# Designing a helical minibinder against GcvH

This site on GcvH, a glycine cleavage system protein from a Clostridiaceae bacterium, posed a mixed chemical problem. Acidic side chains lay among hydrophobic patches on its strands and loops, so a binder had to cover greasy surface while accommodating charged and polar groups that would otherwise face water.

Target sequence: MAIVKEDLLYTRSHEWVRFADGLATIGITDYARNELGELVFAEAVSSGRRVVPGQSVGAIESVKVAADILSPLTGEIVESRTEIGDELDQLTADPYAVWFVVIRPDHLSELDDLMDAAAYEDFCASEG

Starting binder: MSPAERRAIQRRALLEEMRGIVRGLRAELRARAPEGGRAEADYRRSMAELFEIFTARFDAIDRQ

Here is the predicted structure of the unmutated complex.
């Protein structure tokens, strides 16, 4: 069973979101990490870029598949984890400790569309 | 050393080899950025071939 953190929000494309101090930190869930398998590449989109929901904020590739990390929010990327490509083992070990980007949201109401931990657990169970 | 431990060592070495190749392909893609879509198409073709080759190699380890 994949680990789900109680204090985060989640997307249907398997990103976690930590909202604190007006900023949204984005990464991949343990469910996504399990589904990807062995990681061979990761990259985060540079800071200073503006994004909308569904727009890529990063890329990850494994021995099986490639996937984009999608923004759940409209806003500006204010921080990018440029070293993430050198941290694949750390990302594998704890995807909640290795974020991709930090977004300053334009519209906090967009957070209301995200799942809490209980809803995300139900969502993952329905997919298995 | 158990068979499972041997397979884990082999899988780790193979993963590191694949990561090295992908780093090279990404560096090449970045260096060819002025070519636009052609560079991206070549990268995707190389990655597809890489996935095929390495899938077979991982499977061979797992069958031991």
């Amino acid at each position: 069973m994949a680990i789900v953190k109680e204090d985060l929000l989640y997307t249907r494309s398997h990103e976690w979101v930590r909202f604190a101090d007006g900023l949204a930190t984005i990464g991949i869930t343990d469910y996504a990490r399990n589904e990807l398998g062995e990681l061979v590449f990761a990259e985060a989109v540079s800071s200073g870029r503006r994004v909308v929901p569904g727009q890529s904020v990063g890329a990850i590739e494994s021995v099986k598949v490639a996937a984009d990390i999608l923004s759940p929010l409209t806003g500006e990327i204010v921080e990018s984890r440029t070293e993430i490509g050198d941290e694949l083992d750390q990302l594998t070990a704890d995807p909640y400790a290795v974020w991709f980007v930090v977004i300053r949201p334009d519209h906090l109401s967009e957070l209301d569309d995200l799942m809490d931990a209980a809803a995300y657990e139900d969502f993952c169970a329905s997919e298995g | 050393m158990s068979p499972a431990e041997r397979r884990a060592i082999q899988r780790r070495a193979l993963l590191e080899e694949m990561r090295g190749i992908v780093r090279g392909l990404r560096a090449e893609l970045r260096a060819r950025a002025p070519e636009g879509g052609r560079a991206e198409a070549d990268y995707r073709r190389s990655m597809a071939e890489l996935f095929e080759i390495f899938t077979a190699r991982f499977d061979a380890i797992d069958r031991q």

All structures and binding effects here came from computational prediction, not laboratory measurement. Each design was compared with the reference, meaning the best binder up to that point, and mutations were carried forward only where stated.

## R19L

With R19L, the binder was predicted to rank far below the reference. Arg19, on the binder's first helix, had hydrogen-bonded to the backbone of target Leu39, packed against Val40 and Leu88, and formed a salt bridge with Asp89. Leucine could supply neither polar interaction, which probably mattered, although no reliable bound structure emerged to confirm it.

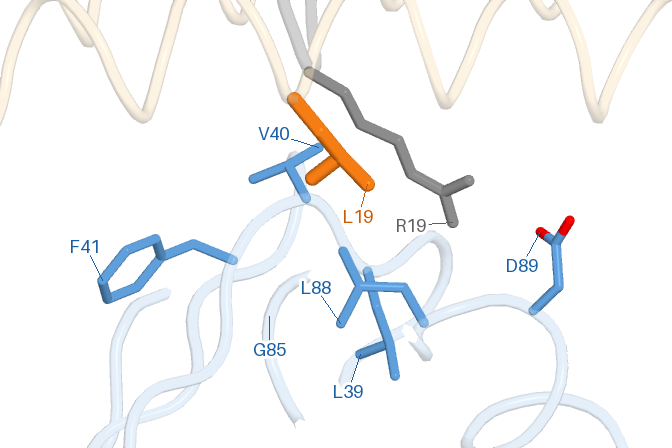
R19L near target Leu39, Val40, Leu88 and Asp89, with the old side chain gray, the new one orange and target residues blue. Throughout, dashed lines are the polar contacts of just the one model drawn; the text goes by what most predictions agree on, which may be fewer bonds.

## L15V+M18K

Benchmarked against the reference, L15V+M18K ranked much lower for predicted binding. On the first helix, Leu15 had rested against target Glu38, and Met18 against Val40 and Val63. Shortening one and putting a charge beside two valines with the other were both plausible liabilities. The placement was too uncertain to interpret, and the effects could not be separated.

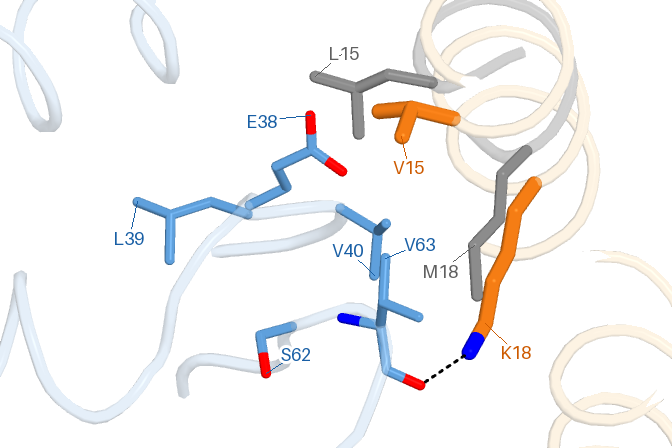
L15V+M18K beside target Glu38, Val40 and Val63.

## R26Y

With R26Y in place, predicted binding fell. Binder Arg26, farther along the first helix, had packed on target Phe41 and paired with Glu43. Tyrosine touched both but had no positive charge. Binder Arg30 picked up a salt bridge to that glutamate, apparently without making up the difference.

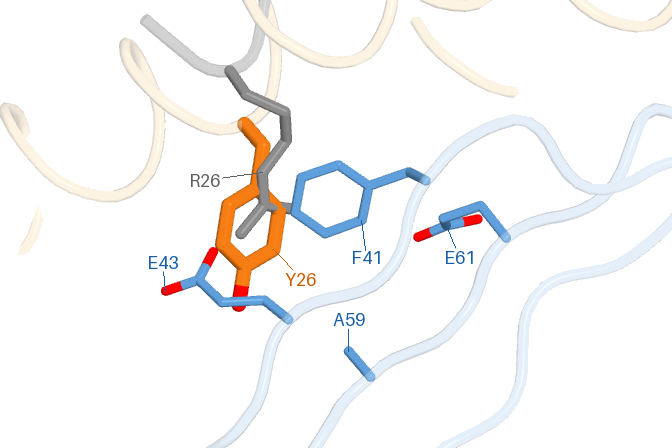
R26Y beside target Phe41 and Glu43.

## R44Q

R44Q appeared inconsequential for modelled binding and was not kept. Arg44, on the binder's second helix, had formed a salt bridge with target Glu61, whereas glutamine made no lasting contact. The pair seemed dispensable, perhaps because an exposed salt bridge often gains little over leaving both charges in water.

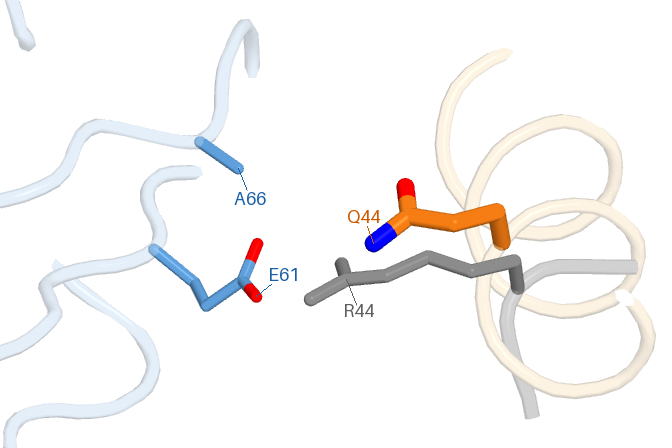
R44Q near target Glu61 and Ala66.

## R19V

R19V left the binder likely to rank below the reference, again without a dependable bound structure. Valine was short and nonpolar, with no means of replacing arginine's bonds to target Asp89 and the Leu39 backbone. As with leucine, hydrophobicity alone seemed insufficient.

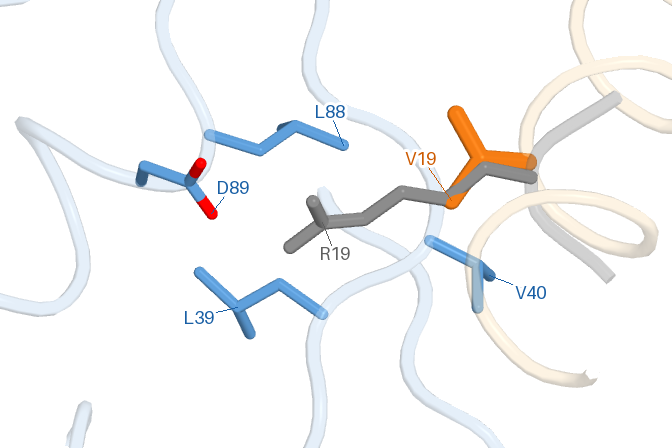
R19V near target Leu39, Val40, Leu88 and Asp89.

## M18F

Against the reference, M18F ranked lower for predicted binding. Phenylalanine packed on target Val40 and Val63 just as methionine had, so the contacts did not explain the drop. Possibly the flexible methionine fitted these branched side chains better than a rigid ring.

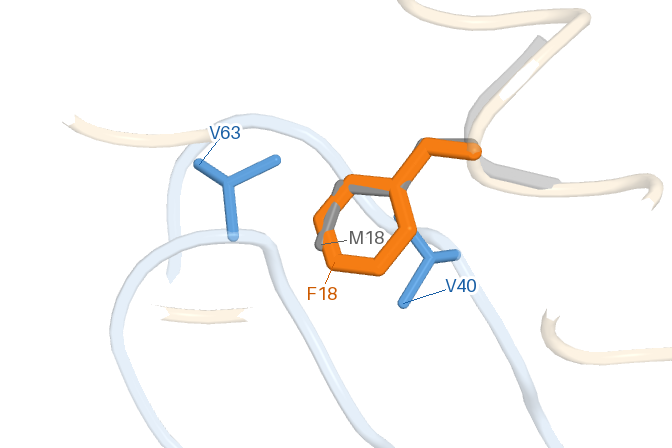
M18F against target Val40 and Val63.

## F51Q

With F51Q, predicted binding rose sharply, and this design became the reference. Phe51, on the second helix, had only grazed the target from Glu61 to Lys64. Glutamine hydrogen-bonded to the backbone of Ser62 and Val65 while packing against Val63, Lys64 and Val65. The loop's exposed backbone evidently offered polar partners that a phenyl ring could not use.

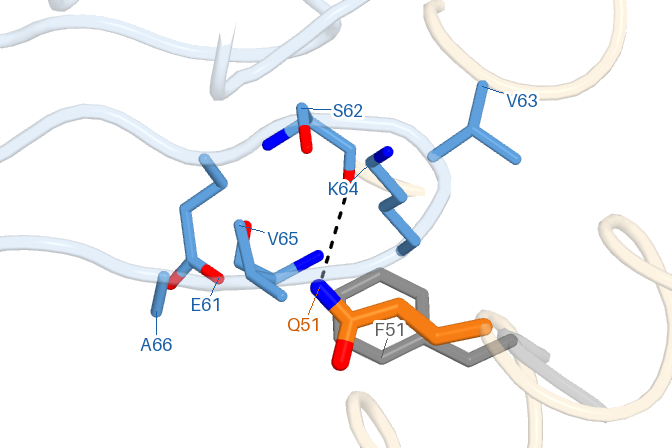
F51Q beside the target segment from Glu61 to Ala66.

## F54A

F54A appeared detrimental to modelled binding. Binder Phe54 had only brushed target Val63, and alanine did likewise. However, Gln51, a helical turn away, lost both its hydrogen bond and its packing with target Val65. The ring may therefore have helped hold its neighbor in position.

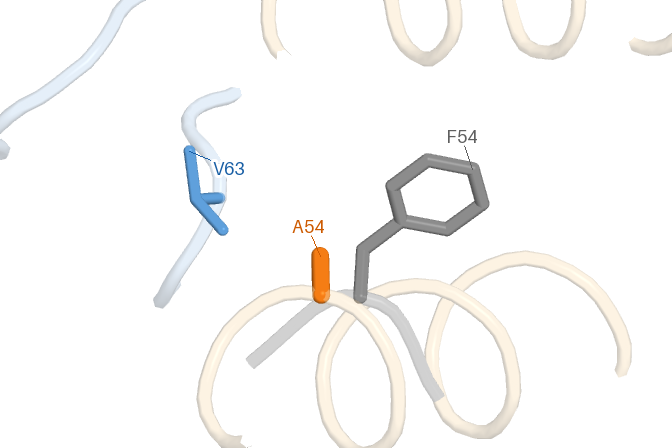
F54A near target Val63.

## R11N+R30Y

Carrying R11N+R30Y, the binder was expected to rank far below the reference. Of these first-helix mutations, R11N removed a salt bridge with target Glu38, while position 30 had no persistent contact before or after. The binder also shifted on the target, and Gln51 stopped packing against Lys64. This design alone could not assign responsibility.

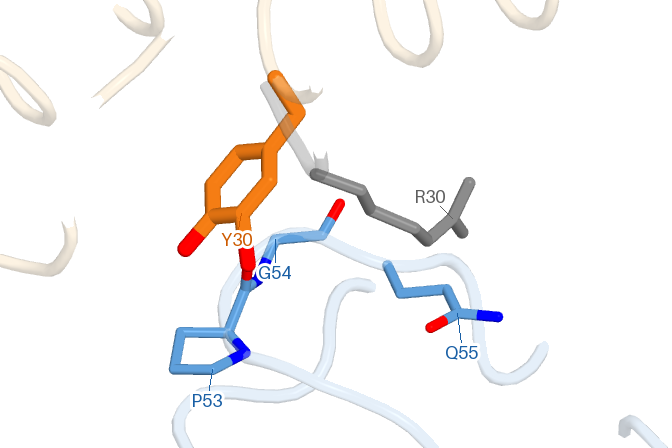
R30Y near target Pro53, Gly54 and Gln55, with the old binder superimposed on the new pose.

## Y43E

Benchmarked against the reference, Y43E ranked far lower for predicted binding. Tyr43, on the second helix, had hydrogen-bonded to target Glu61. The mutation put a negative charge beside that carboxylate, probably causing repulsion. Binder Leu15 lost its contact with Glu38, and Arg44 its bridge to Glu61. New salt bridges from binder Arg23 to Asp86 and Arg26 to Glu61 did not compensate.

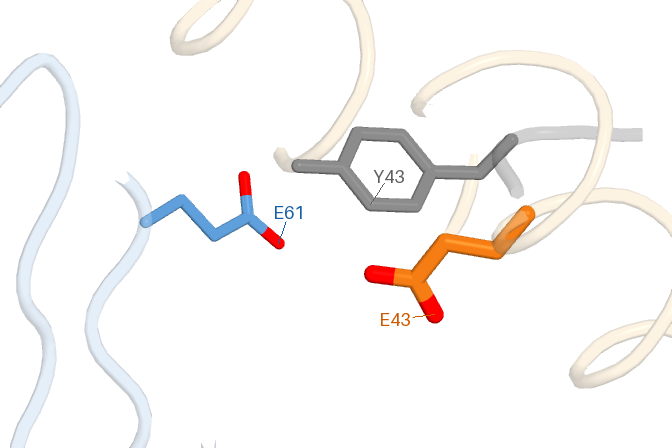
Y43E beside target Glu61.

## R11N

With R11N alone, predicted binding stayed about level, and the reference was unchanged. Asparagine gave up the salt bridge to target Glu38 at little apparent cost. The earlier double mutant's large drop therefore pointed to R30Y, or to the combination.

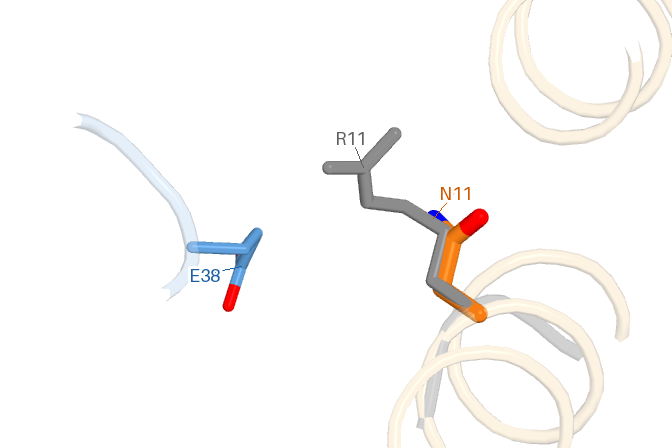
R11N near target Glu38.

## R19Y

R19Y appeared strongly detrimental to modelled binding. Tyrosine kept the packing on target Leu88 but lost the contacts with Leu39, Val40 and Asp89. An unfavorable approach of binder Glu16 to Asp89 also disappeared, without rescuing the design. Together with leucine and valine, this suggested that the position needed arginine's combination of reach, charge and hydrogen bonding.

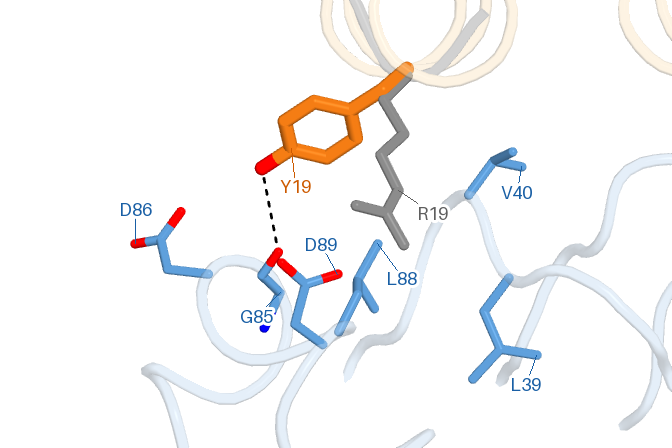
R19Y near target Leu39, Val40, Leu88 and Asp89.

## Q51V

With Q51V, the binder was predicted to rank far below the reference. Valine touched only target Val63, giving up both backbone hydrogen bonds and the packing on Lys64 and Val65. Binder Met47 also lost contact with Glu61, although Arg26 gained a salt bridge there. Like the original phenylalanine, valine lacked the polar tip this loop seemed to favor.

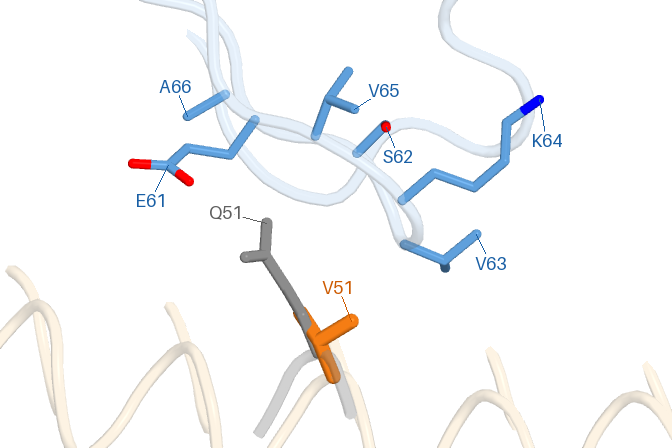
Q51V beside target Ser62, Val63, Lys64 and Val65.

## A48D+Q51R

Compared with the reference, A48D+Q51R ranked higher for predicted binding and replaced it. Arg51 preserved glutamine's backbone hydrogen bonds and loop packing, and added a salt bridge with target Glu61. Position 48, also on the second helix, made no sustained target contact as either alanine or aspartate. The new bridge was a plausible explanation, but neither mutation was tested alone.

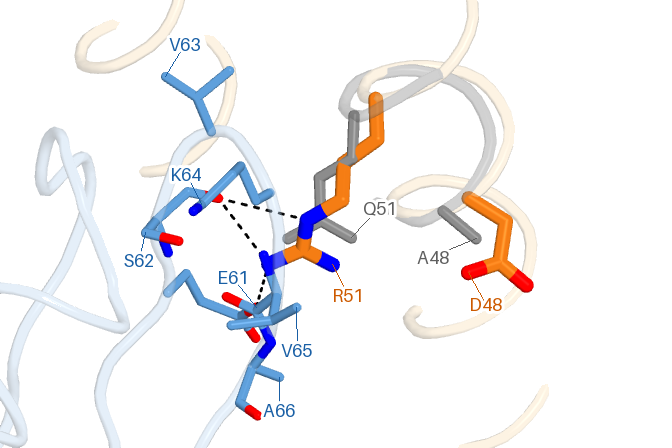
A48D+Q51R near the target segment from Glu61 to Ala66.

## R19Y+R51Y

With R19Y+R51Y in place, predicted binding fell steeply, and no trustworthy bound arrangement remained. The two binder arginines had each joined a backbone interaction to a salt bridge, with target Asp89 and Glu61 respectively. Because R19Y had already been very costly alone, this said little about tyrosine at position 51.

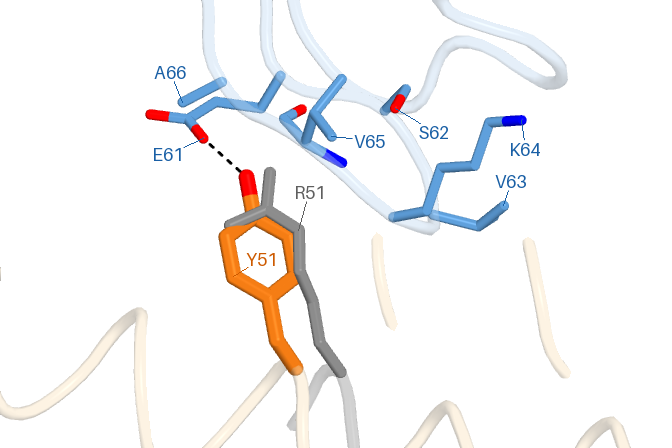
R51Y beside the target segment from Glu61 to Ala66.

## M18G+F58I

M18G+F58I appeared detrimental to modelled binding. Binder Met18 had covered target Val40 and Val63, and Phe58 had met Val63 from the second helix. Neither replacement maintained target contact, and Arg11 lost its bridge to Glu38. Uncovering the valines probably hurt, and glycine may also have loosened the helix, but the individual contributions remained unresolved.

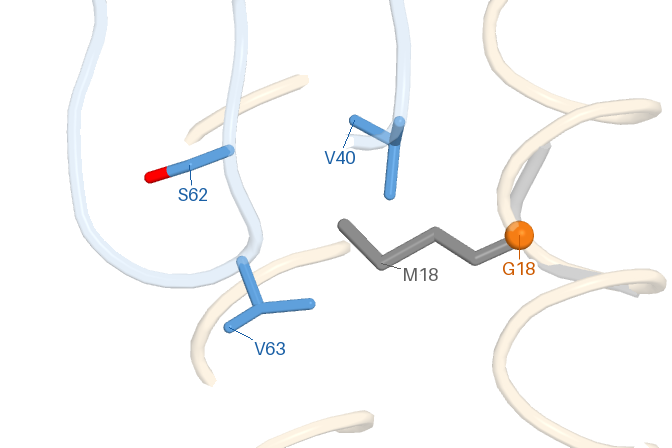
M18G near target Val40, Ser62 and Val63.

## The resulting binder

The best design was the one produced by A48D+Q51R, which differed from the start by A48D+F51R. It ranked far above the starting binder for predicted binding, with a confidently modelled interface.

Final binder: MSPAERRAIQRRALLEEMRGIVRGLRAELRARAPEGGRAEADYRRSMDELREIFTARFDAIDRQ

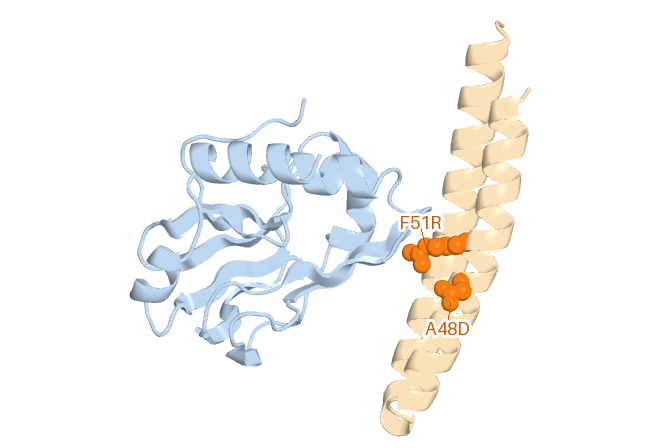
The final complex, with the target pale blue, the binder pale orange and side chains differing from the start shown as orange spheres.

## What the predictions favored

The predictions favored long, polar side chains at two binder positions. Arg19 linked the target's Leu39 backbone with Asp89, and no replacement matched it. Position 51 did best with glutamine or arginine, both of which reached the backbone of target Ser62 and Val65.

Around these, the models preferred flexible Met18 over the target's valines, Arg26 against Phe41 and Glu43, and Tyr43 as a hydrogen-bond donor to Glu61. Binder Phe54 seemed useful as support, while Leu15 and Phe58 supplied packing whose value was never isolated. The salt bridges from Arg11 and Arg44 were each expendable.

The changes to avoid, according to these predictions, were putting an acid at binder position 43 beside target Glu61, stripping hydrophobic cover from Val40 and Val63, and using purely nonpolar side chains where the target's backbone offered hydrogen bonds.